# Nanobody mutations at a mixed aromatic and charged site on a TusA family protein

The site posed a problem of mixed chemistry. Exposed aromatic rings and the edge of a β-strand lay beside both acidic and basic residues, so a binder had to cover nonpolar surface while accommodating charges of either sign. The target was a TusA family sulfurtransferase from a Candidatus Bathyarchaeota archaeon, and the binder was a 121-residue nanobody. No binder was made or assayed; all structures and binding effects were computed.

Target sequence: MSSEISSKPHVIDVRGYSCPYPQYFTMRALRTLREDEVLEILLDNLPSLEIVQDYARKHGCKSVSAEKIGDNVWKITIRK

Starting nanobody: QVQLVESGGGLVQAGDSLRLSCAASGLDLFFYIMGWFRQAPGREREFVASIYRNGRARYGTDSVKGRFAISRDNAKNTMYLQMNSLKPEDTAVYYCAARDVISLSLEYDYWGQGTQVTVSS

Modelled complex:
């Protein structure tokens, strides 16, 4: 099987939400993904930055990283 | 069933103001990012403004920013676009749109039928 399995990343935009909603939305999005699929999360709530990453690590995701991509905007990348 | 219904459009003169409304039914706006788009004849649909749950707004161009103000009334399940200092180049059909926070894309899921705004010089 070739590169056609690799498609656009799955993205959710949870900017404008505070705890616990970024974690809640991340949980719901991850349940719809298959193993090895990648979820990107856009957020602007600083306390949620660590909370969402910790949630993903605790629930067995294969990798988790975060980067600042704009003024008060972070992107978390999770591989399920 | 989800419905977005725009209202408040009309024919006005340059310099006038209009307030557009978007009434939502069949969805709880708490779980949606809301936006306004517009399409002038022969042109691509363009982003005008969006508003997050916490009231933070984003605007498409500098010419819109400062003249237009997006807002939301969560109790009425309604979004608004206040348009001030209207110019003929603002003439378009204006659409409200909603994007489910967990839709796994940044594309808008629901669209209204549009309301015509015509600004004469």
């Amino acid at each position: 099987m070739s590169s056609e399995i690799s498609s656009k990343p799955h993205v959710i935009d949870v900017r404008g939400y505070s705890c616990p909603y970024p974690q809640y939305f991340t949980m719901r999005a991850l349940r719809t993904l298959r193993e090895d699929e990648v979820l990107e999360i856009l957020l602007d709530n600083l306390p949620s930055l660590e909370i969402v990453q910790d949630y993903a690590r605790k629930h067995g995701c294969k990798s988790v990283s975060a980067e600042k991509i704009g003024d008060n905007v972070w992107k978390i990348t999770i591989r399920k | 069933q989800v419905q977005l219904v725009e209202s408040g459009g009309g024919l006005v003169q340059a310099g006038d103001s209009l307030r557009l409304s978007c009434a939502a039914s069949g969805l709880d706006l708490f779980f949606y990012i809301m936006g306004w788009f517009r399409q002038a004849p022969g042109r691509e649909r363009e982003f005008v403004a969006s508003i997050y749950r916490n009231g933070r707004a984003r605007y498409g161009t500098d010419s819109v920013k400062g003249r237009f103000a997006i807002s939301r009334d969560n109790a009425k399940n309604t979004m608004y676009l206040q348009m001030n200092s209207l110019k003929p180049e603002d003439t378009a059909v204006y659409y409200c749109a909603a994007r489910d926070v967990i839709s796994l894309s940044l594309e808008y899921d629901y669209w209204g039928q549009g309301t015509q705004v015509t600004v004469s010089s």

Residues were numbered sequentially along each chain, without an antibody numbering scheme. All mutations were in the binder. Each variant was built on and compared with the baseline, the best design up to that point.

## CDR1 and the aromatic patch

The Y32R/N54R variant's affinity was estimated to be lower than that of the starting design. Binder Y32 had grazed target Y17, and binder N54 had rested on target G16. The variant could not be placed reliably, so its contacts were unknown. Two long cations may have fitted poorly near target R15, but their effects were not separated.

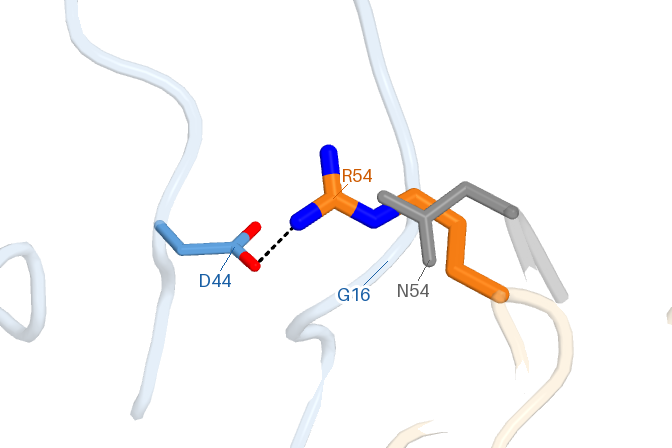
N54R is shown near target G16 and D44, with the old side chain in gray, the new one in orange and target residues in blue. Only one of the repeated predictions is pictured each time, with dashes for its possible hydrogen bonds; only those that persist from model to model count as bonds in the text.

The F30P/F31V/Y52F/L106V variant showed greatly reduced predicted binding and no dependable pose. In the baseline, binder F30 lay against target Y17 and Y21 and hydrogen-bonded to Y17 through its backbone. Binder F31 covered target F25, binder Y52 hydrogen-bonded to target D13 and R15, and binder L106 touched target V11. The mutations removed two aromatic rings, a hydroxyl and some aliphatic bulk, any of which could have mattered.

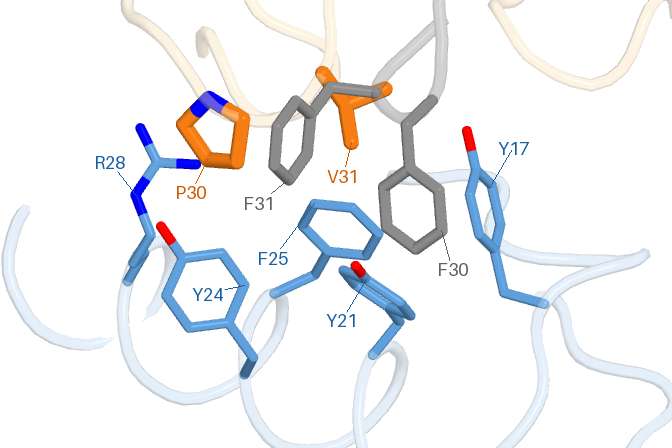
F30P and F31V are shown beside target Y17, Y21, F25 and R28.

F30V/I33Y/R99H/L104S made predicted binding weaker, and the binder's placement was uncertain. Besides F30, it replaced the binder's I33 and R99, which had respectively packed against and formed a salt bridge with target D13. Binder L104 had contacted target H10 and L33. A mostly neutral histidine is a poor partner for aspartate, and serine offers little nonpolar surface, though no single cause could be assigned.

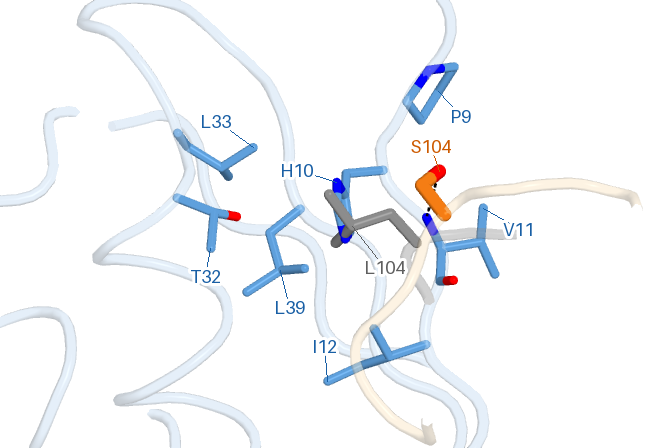
L104S is shown with target H10, V11, I12 and L33.

F30M alone, compared with the baseline, produced much looser binding in the model. Methionine preserved hydrophobicity, yet no reliable complex emerged. The flat, rigid phenyl ring therefore appeared to suit target Y17 and Y21 better than a flexible chain did.

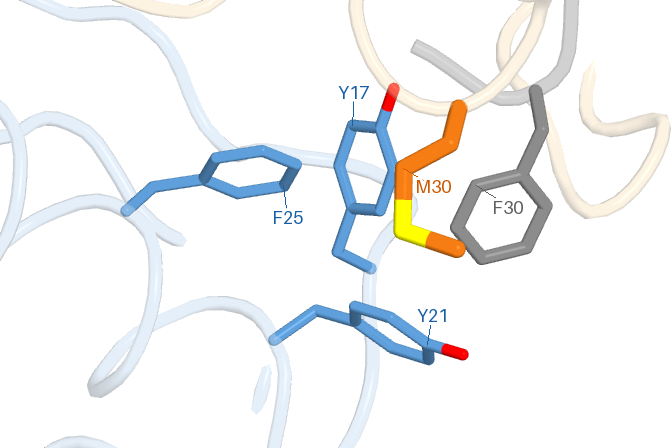
F30M is shown next to target Y17, Y21 and F25.

## CDR2 and the charged residues

The Y52K variant's affinity was estimated to be higher than that of the baseline. Tyrosine had packed against and hydrogen-bonded to target D13 and R15. Lysine kept the packing on D13 and formed a salt bridge with it, which plausibly outweighed sitting near the like charge of R15.

Elsewhere, binder F31 reached target Y21, binder D100 paired with target R28, and binder R56 came close to target R15. Binder I33 and V101 lost contact with target D13 and V14, respectively, and binder L104 lost its backbone hydrogen bond to target V11. The gain may thus have reflected a wider rearrangement. Y52K became the baseline.

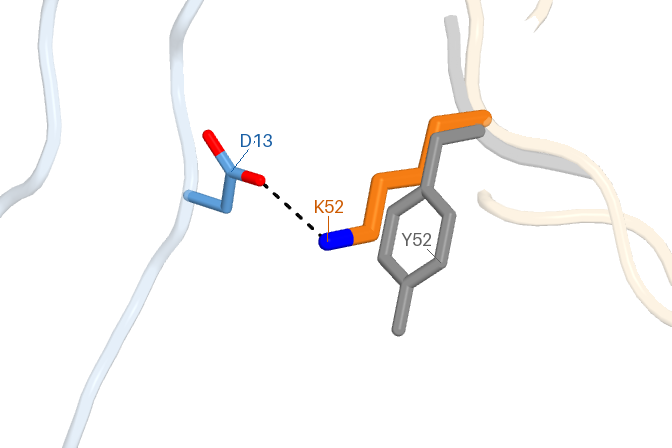
Y52K is shown at target D13, with the old binder laid onto the new pose.

The N54K variant showed essentially unchanged predicted binding. In this baseline the asparagine only brushed target R15 and G16, and the lysine found no lasting partner. Binder R53 gained contact with target G16, and binder R56 hydrogen-bonded to the backbone of target R15, without evident benefit. Position 54 seemed peripheral, and asparagine was retained.

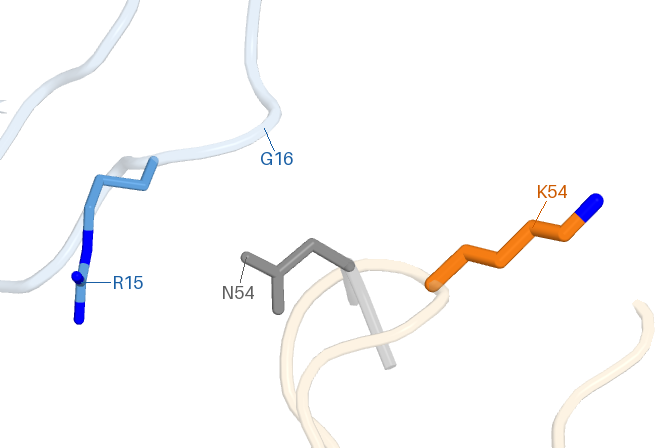
N54K is shown near target R15 and G16.

## CDR3 along the helix and strand

D100E/I102L made predicted binding much weaker. Binder D100 had formed a salt bridge with target R28, while binder I102 had nestled among target I12, F25, R28 and A29. Both mutations were conservative, but the model settled on no convincing pose. A longer acid or a differently branched hydrophobe may have disturbed the loop's fit.

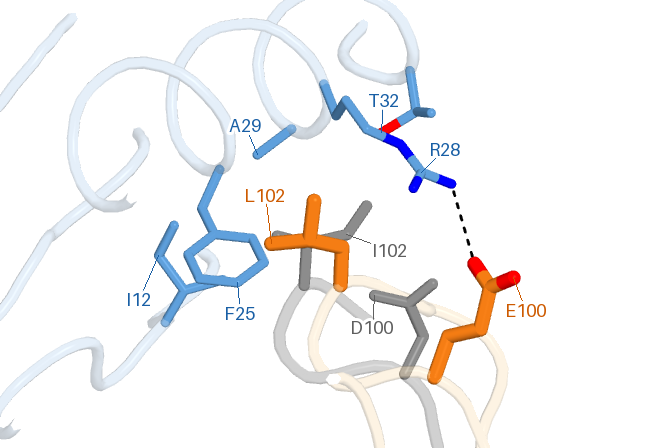
D100E and I102L are shown with target I12, F25, R28 and A29.

K52Y/R56N/D100S/I102L, compared with the baseline, produced tighter predicted binding, and the pose shifted. The restored Y52 again hydrogen-bonded to target D13 and R15. Binder R56 had bridged to target D13 while crowding R15, whereas N56 only skimmed target D44. Binder S100 gave up the salt bridge to target R28, L102 contacted only target F25, and binder F31 left target Y21.

Binder R99 now packed against target D13 and formed a salt bridge with it, although it also lay near R15. One reading was that a single cation plus a neutral hydrogen-bonding residue suited this charge pair better than K52 and R56 together. No mutation could be credited alone, but leucine at 102 was evidently tolerated in this setting. This variant became the baseline.

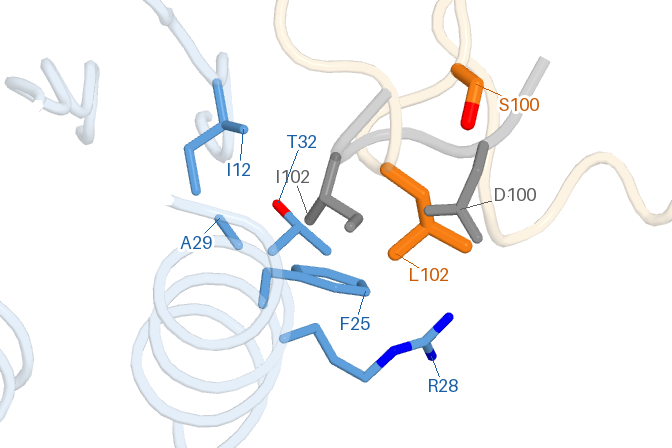
D100S and I102L are shown against target I12, F25, R28 and A29.

The Y52Q/L102E/L104M/S105M variant's affinity was estimated to be far lower than that of the baseline. Binder E102 added a salt bridge to target R28, M104 extended its packing to target I12 and L33, and V101 reached target V14. However, binder Q52 lost tyrosine's hydrogen bonds, M105 lost serine's backbone bond to target V11, and R99 no longer packed on target D13. The added contacts apparently did not compensate for these losses.

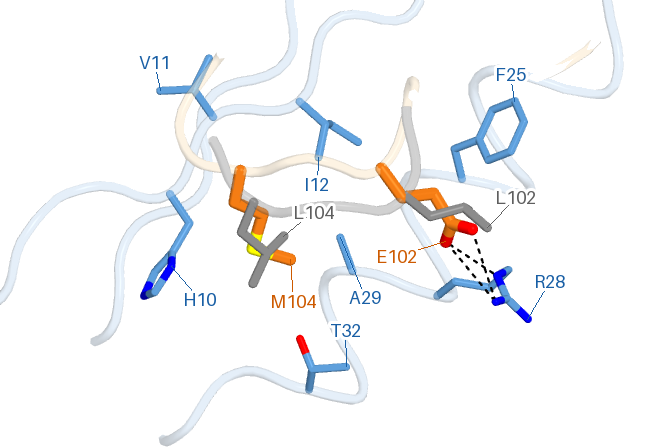
L102E and L104M are shown with target H10, I12, F25, R28 and A29.

The F30G/Y52L variant showed sharply reduced predicted binding, with no trustworthy placement. Glycine removed the ring that had lain on target Y17 and Y21, and a leucine side chain could not hydrogen-bond to target D13 or R15. Given the F30M result, losing the phenylalanine might have been enough.

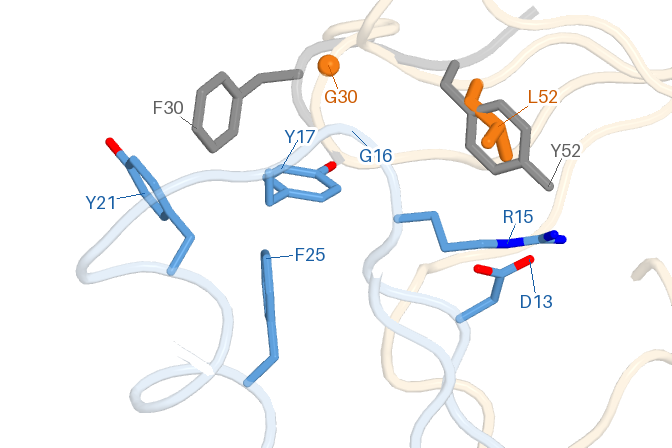
F30G and Y52L are shown beside target D13, R15, Y17 and Y21.

V101A made predicted binding essentially no different. Alanine touched target Y17 and F25 as valine had, and binder L106 gained contact with target D13. A methyl group seemed sufficient here, but valine stayed in the baseline.

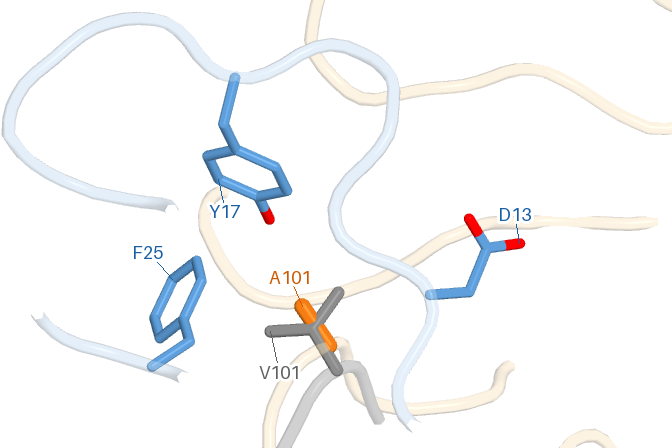
V101A is shown with target D13, Y17 and F25.

S105R/L106D, compared with the baseline, produced far looser binding in the model. Binder S105 had made a backbone hydrogen bond with target V11, and binder L106 had packed on the same residue. Neither replacement kept a stable contact. Binder R99 also lost its packing and salt bridge with target D13, while binder V101 gained target V14. The charged pair probably suited this nonpolar stretch of strand poorly and displaced the loop.

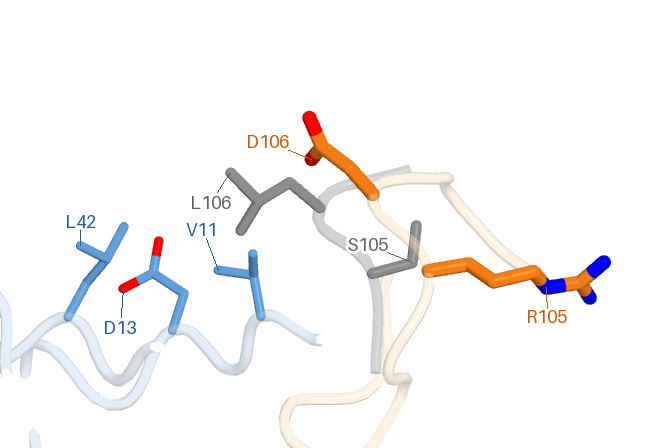
S105R and L106D are shown near target V11, D13 and L42.

The S103A variant's affinity was estimated to be close to that of the baseline. Both side chains made only glancing contact with target V11 and I12, suggesting that the hydroxyl contributed little. Serine was kept.

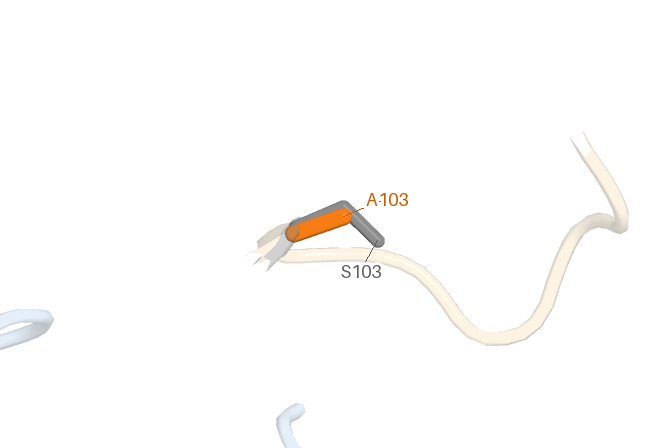
S103A is shown alone, with no target residue close enough to be drawn.

## The loops around target Y17 and D13

The F31Y/R53L variant showed improved predicted binding and became the baseline. Binder Y31 covered target F25 as phenylalanine had, and binder L53 took over arginine's packing on target Y17. Because the partners were unchanged, the contacts did not explain the gain. Leucine may have offered a better nonpolar match while removing positive charge near target R15, but neither mutation was examined alone.

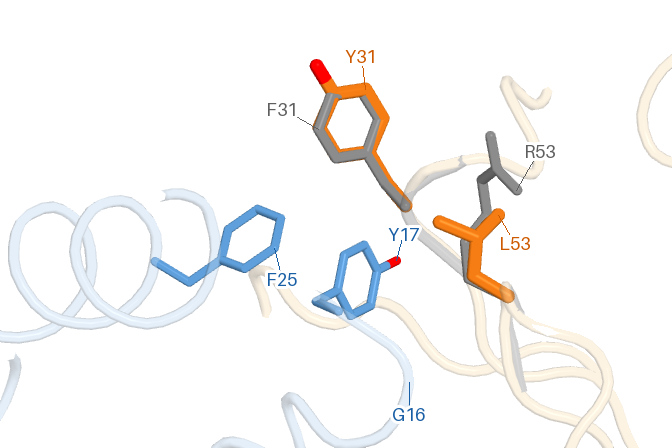
F31Y and R53L are shown with target G16, Y17 and F25.

Y31F/I33R/L53A/L102I made predicted binding weaker. Binder F31 and A53 still touched target F25 and Y17, respectively, and I102 added target R28 to its contact with F25. Binder R33 replaced isoleucine's packing on target D13 with a salt bridge, while binder R99 lost both its packing and its bridge there. The two arginines may have competed for one carboxylate, although reverting position 31 or shrinking position 53 could also have contributed.

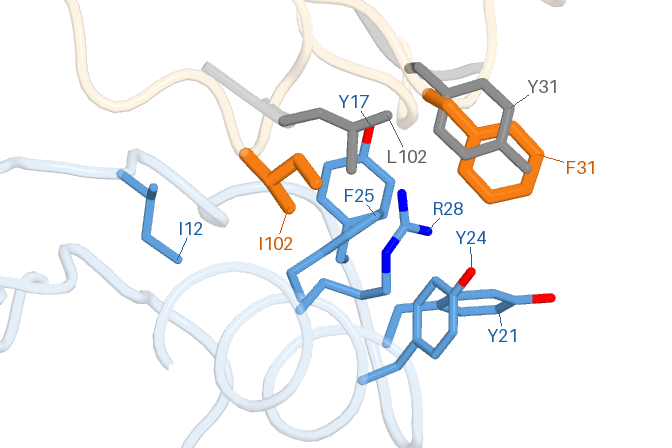
Y31F and L102I are shown against target Y17, Y21, F25 and R28.

Y31W/I33R/Y52D/L106R, compared with the baseline, produced much looser predicted binding. Binder W31 reached target Y21 as well as F25, and R33 left target D13 for the backbone of R15. Binder D52 lost tyrosine's hydrogen bonds and lay on target G16, near the like-charged D44. Binder R106 traded packing on target V11 and L42 for a hydrogen bond to the backbone of target P9.

Binder R58 took over the D13 salt bridge from R99, which instead bonded to the backbone of target V11. Binder L104 lost its own backbone bond to V11, and L102 gained contact with target R28. The new interactions apparently failed to replace the network they displaced.

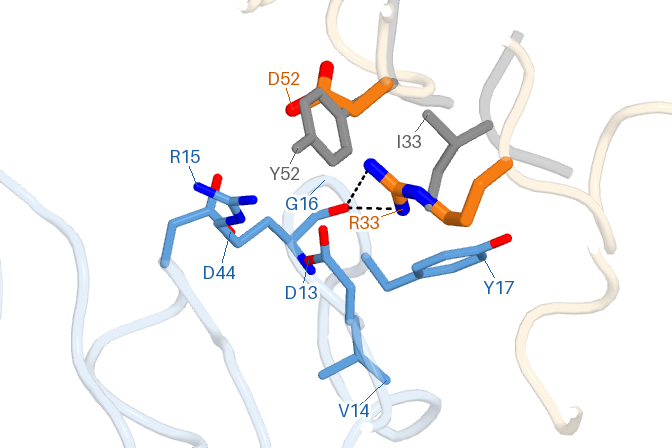
I33R and Y52D are shown among target D13, R15, G16 and D44.

## What the target wants from a binder

The best design carried F31Y/R53L/R56N/D100S/I102L relative to the start. It was predicted to bind far better than the starting nanobody, and its interface was modelled with moderate confidence.

Final nanobody: QVQLVESGGGLVQAGDSLRLSCAASGLDLFYYIMGWFRQAPGREREFVASIYLNGNARYGTDSVKGRFAISRDNAKNTMYLQMNSLKPEDTAVYYCAARSVLSLSLEYDYWGQGTQVTVSS

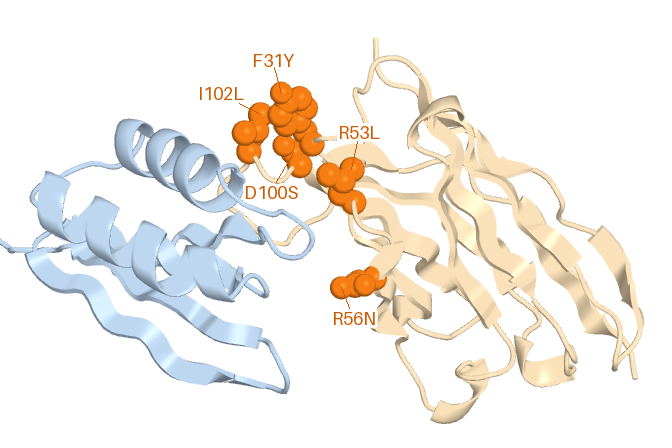
The whole final complex is shown with the target in pale blue, the binder in pale orange and the side chains that differ from the start as orange spheres.

On the aromatic patch formed by target Y17, Y21 and F25, the predictions favored phenylalanine at binder position 30, where even methionine was a poor substitute. They also favored an aromatic residue at 31 and nonpolar residues at 53, 101 and 102, although only 101 was varied alone.

At target D13 and R15, the preferred arrangement was binder Y52 hydrogen-bonding to both, R99 supplying the salt bridge and I33 packing alongside, with a neutral residue at 56. Lysine was also a workable option at 52. Along the target strand, the predictions favored backbone pairing of binder 104 and 105 with target V11, supported by leucines at 104 and 106. Binder positions 54, 101 and 103 each tolerated the single mutation tried alone.

The changes to avoid were loss of the ring at 30 and, on the evidence of combined mutations, charges at 105 and 106, an acid at 52, or an arginine at 33 that might compete with R99. Added salt bridges did not reliably improve predicted binding when they came at the expense of existing packing and hydrogen bonds.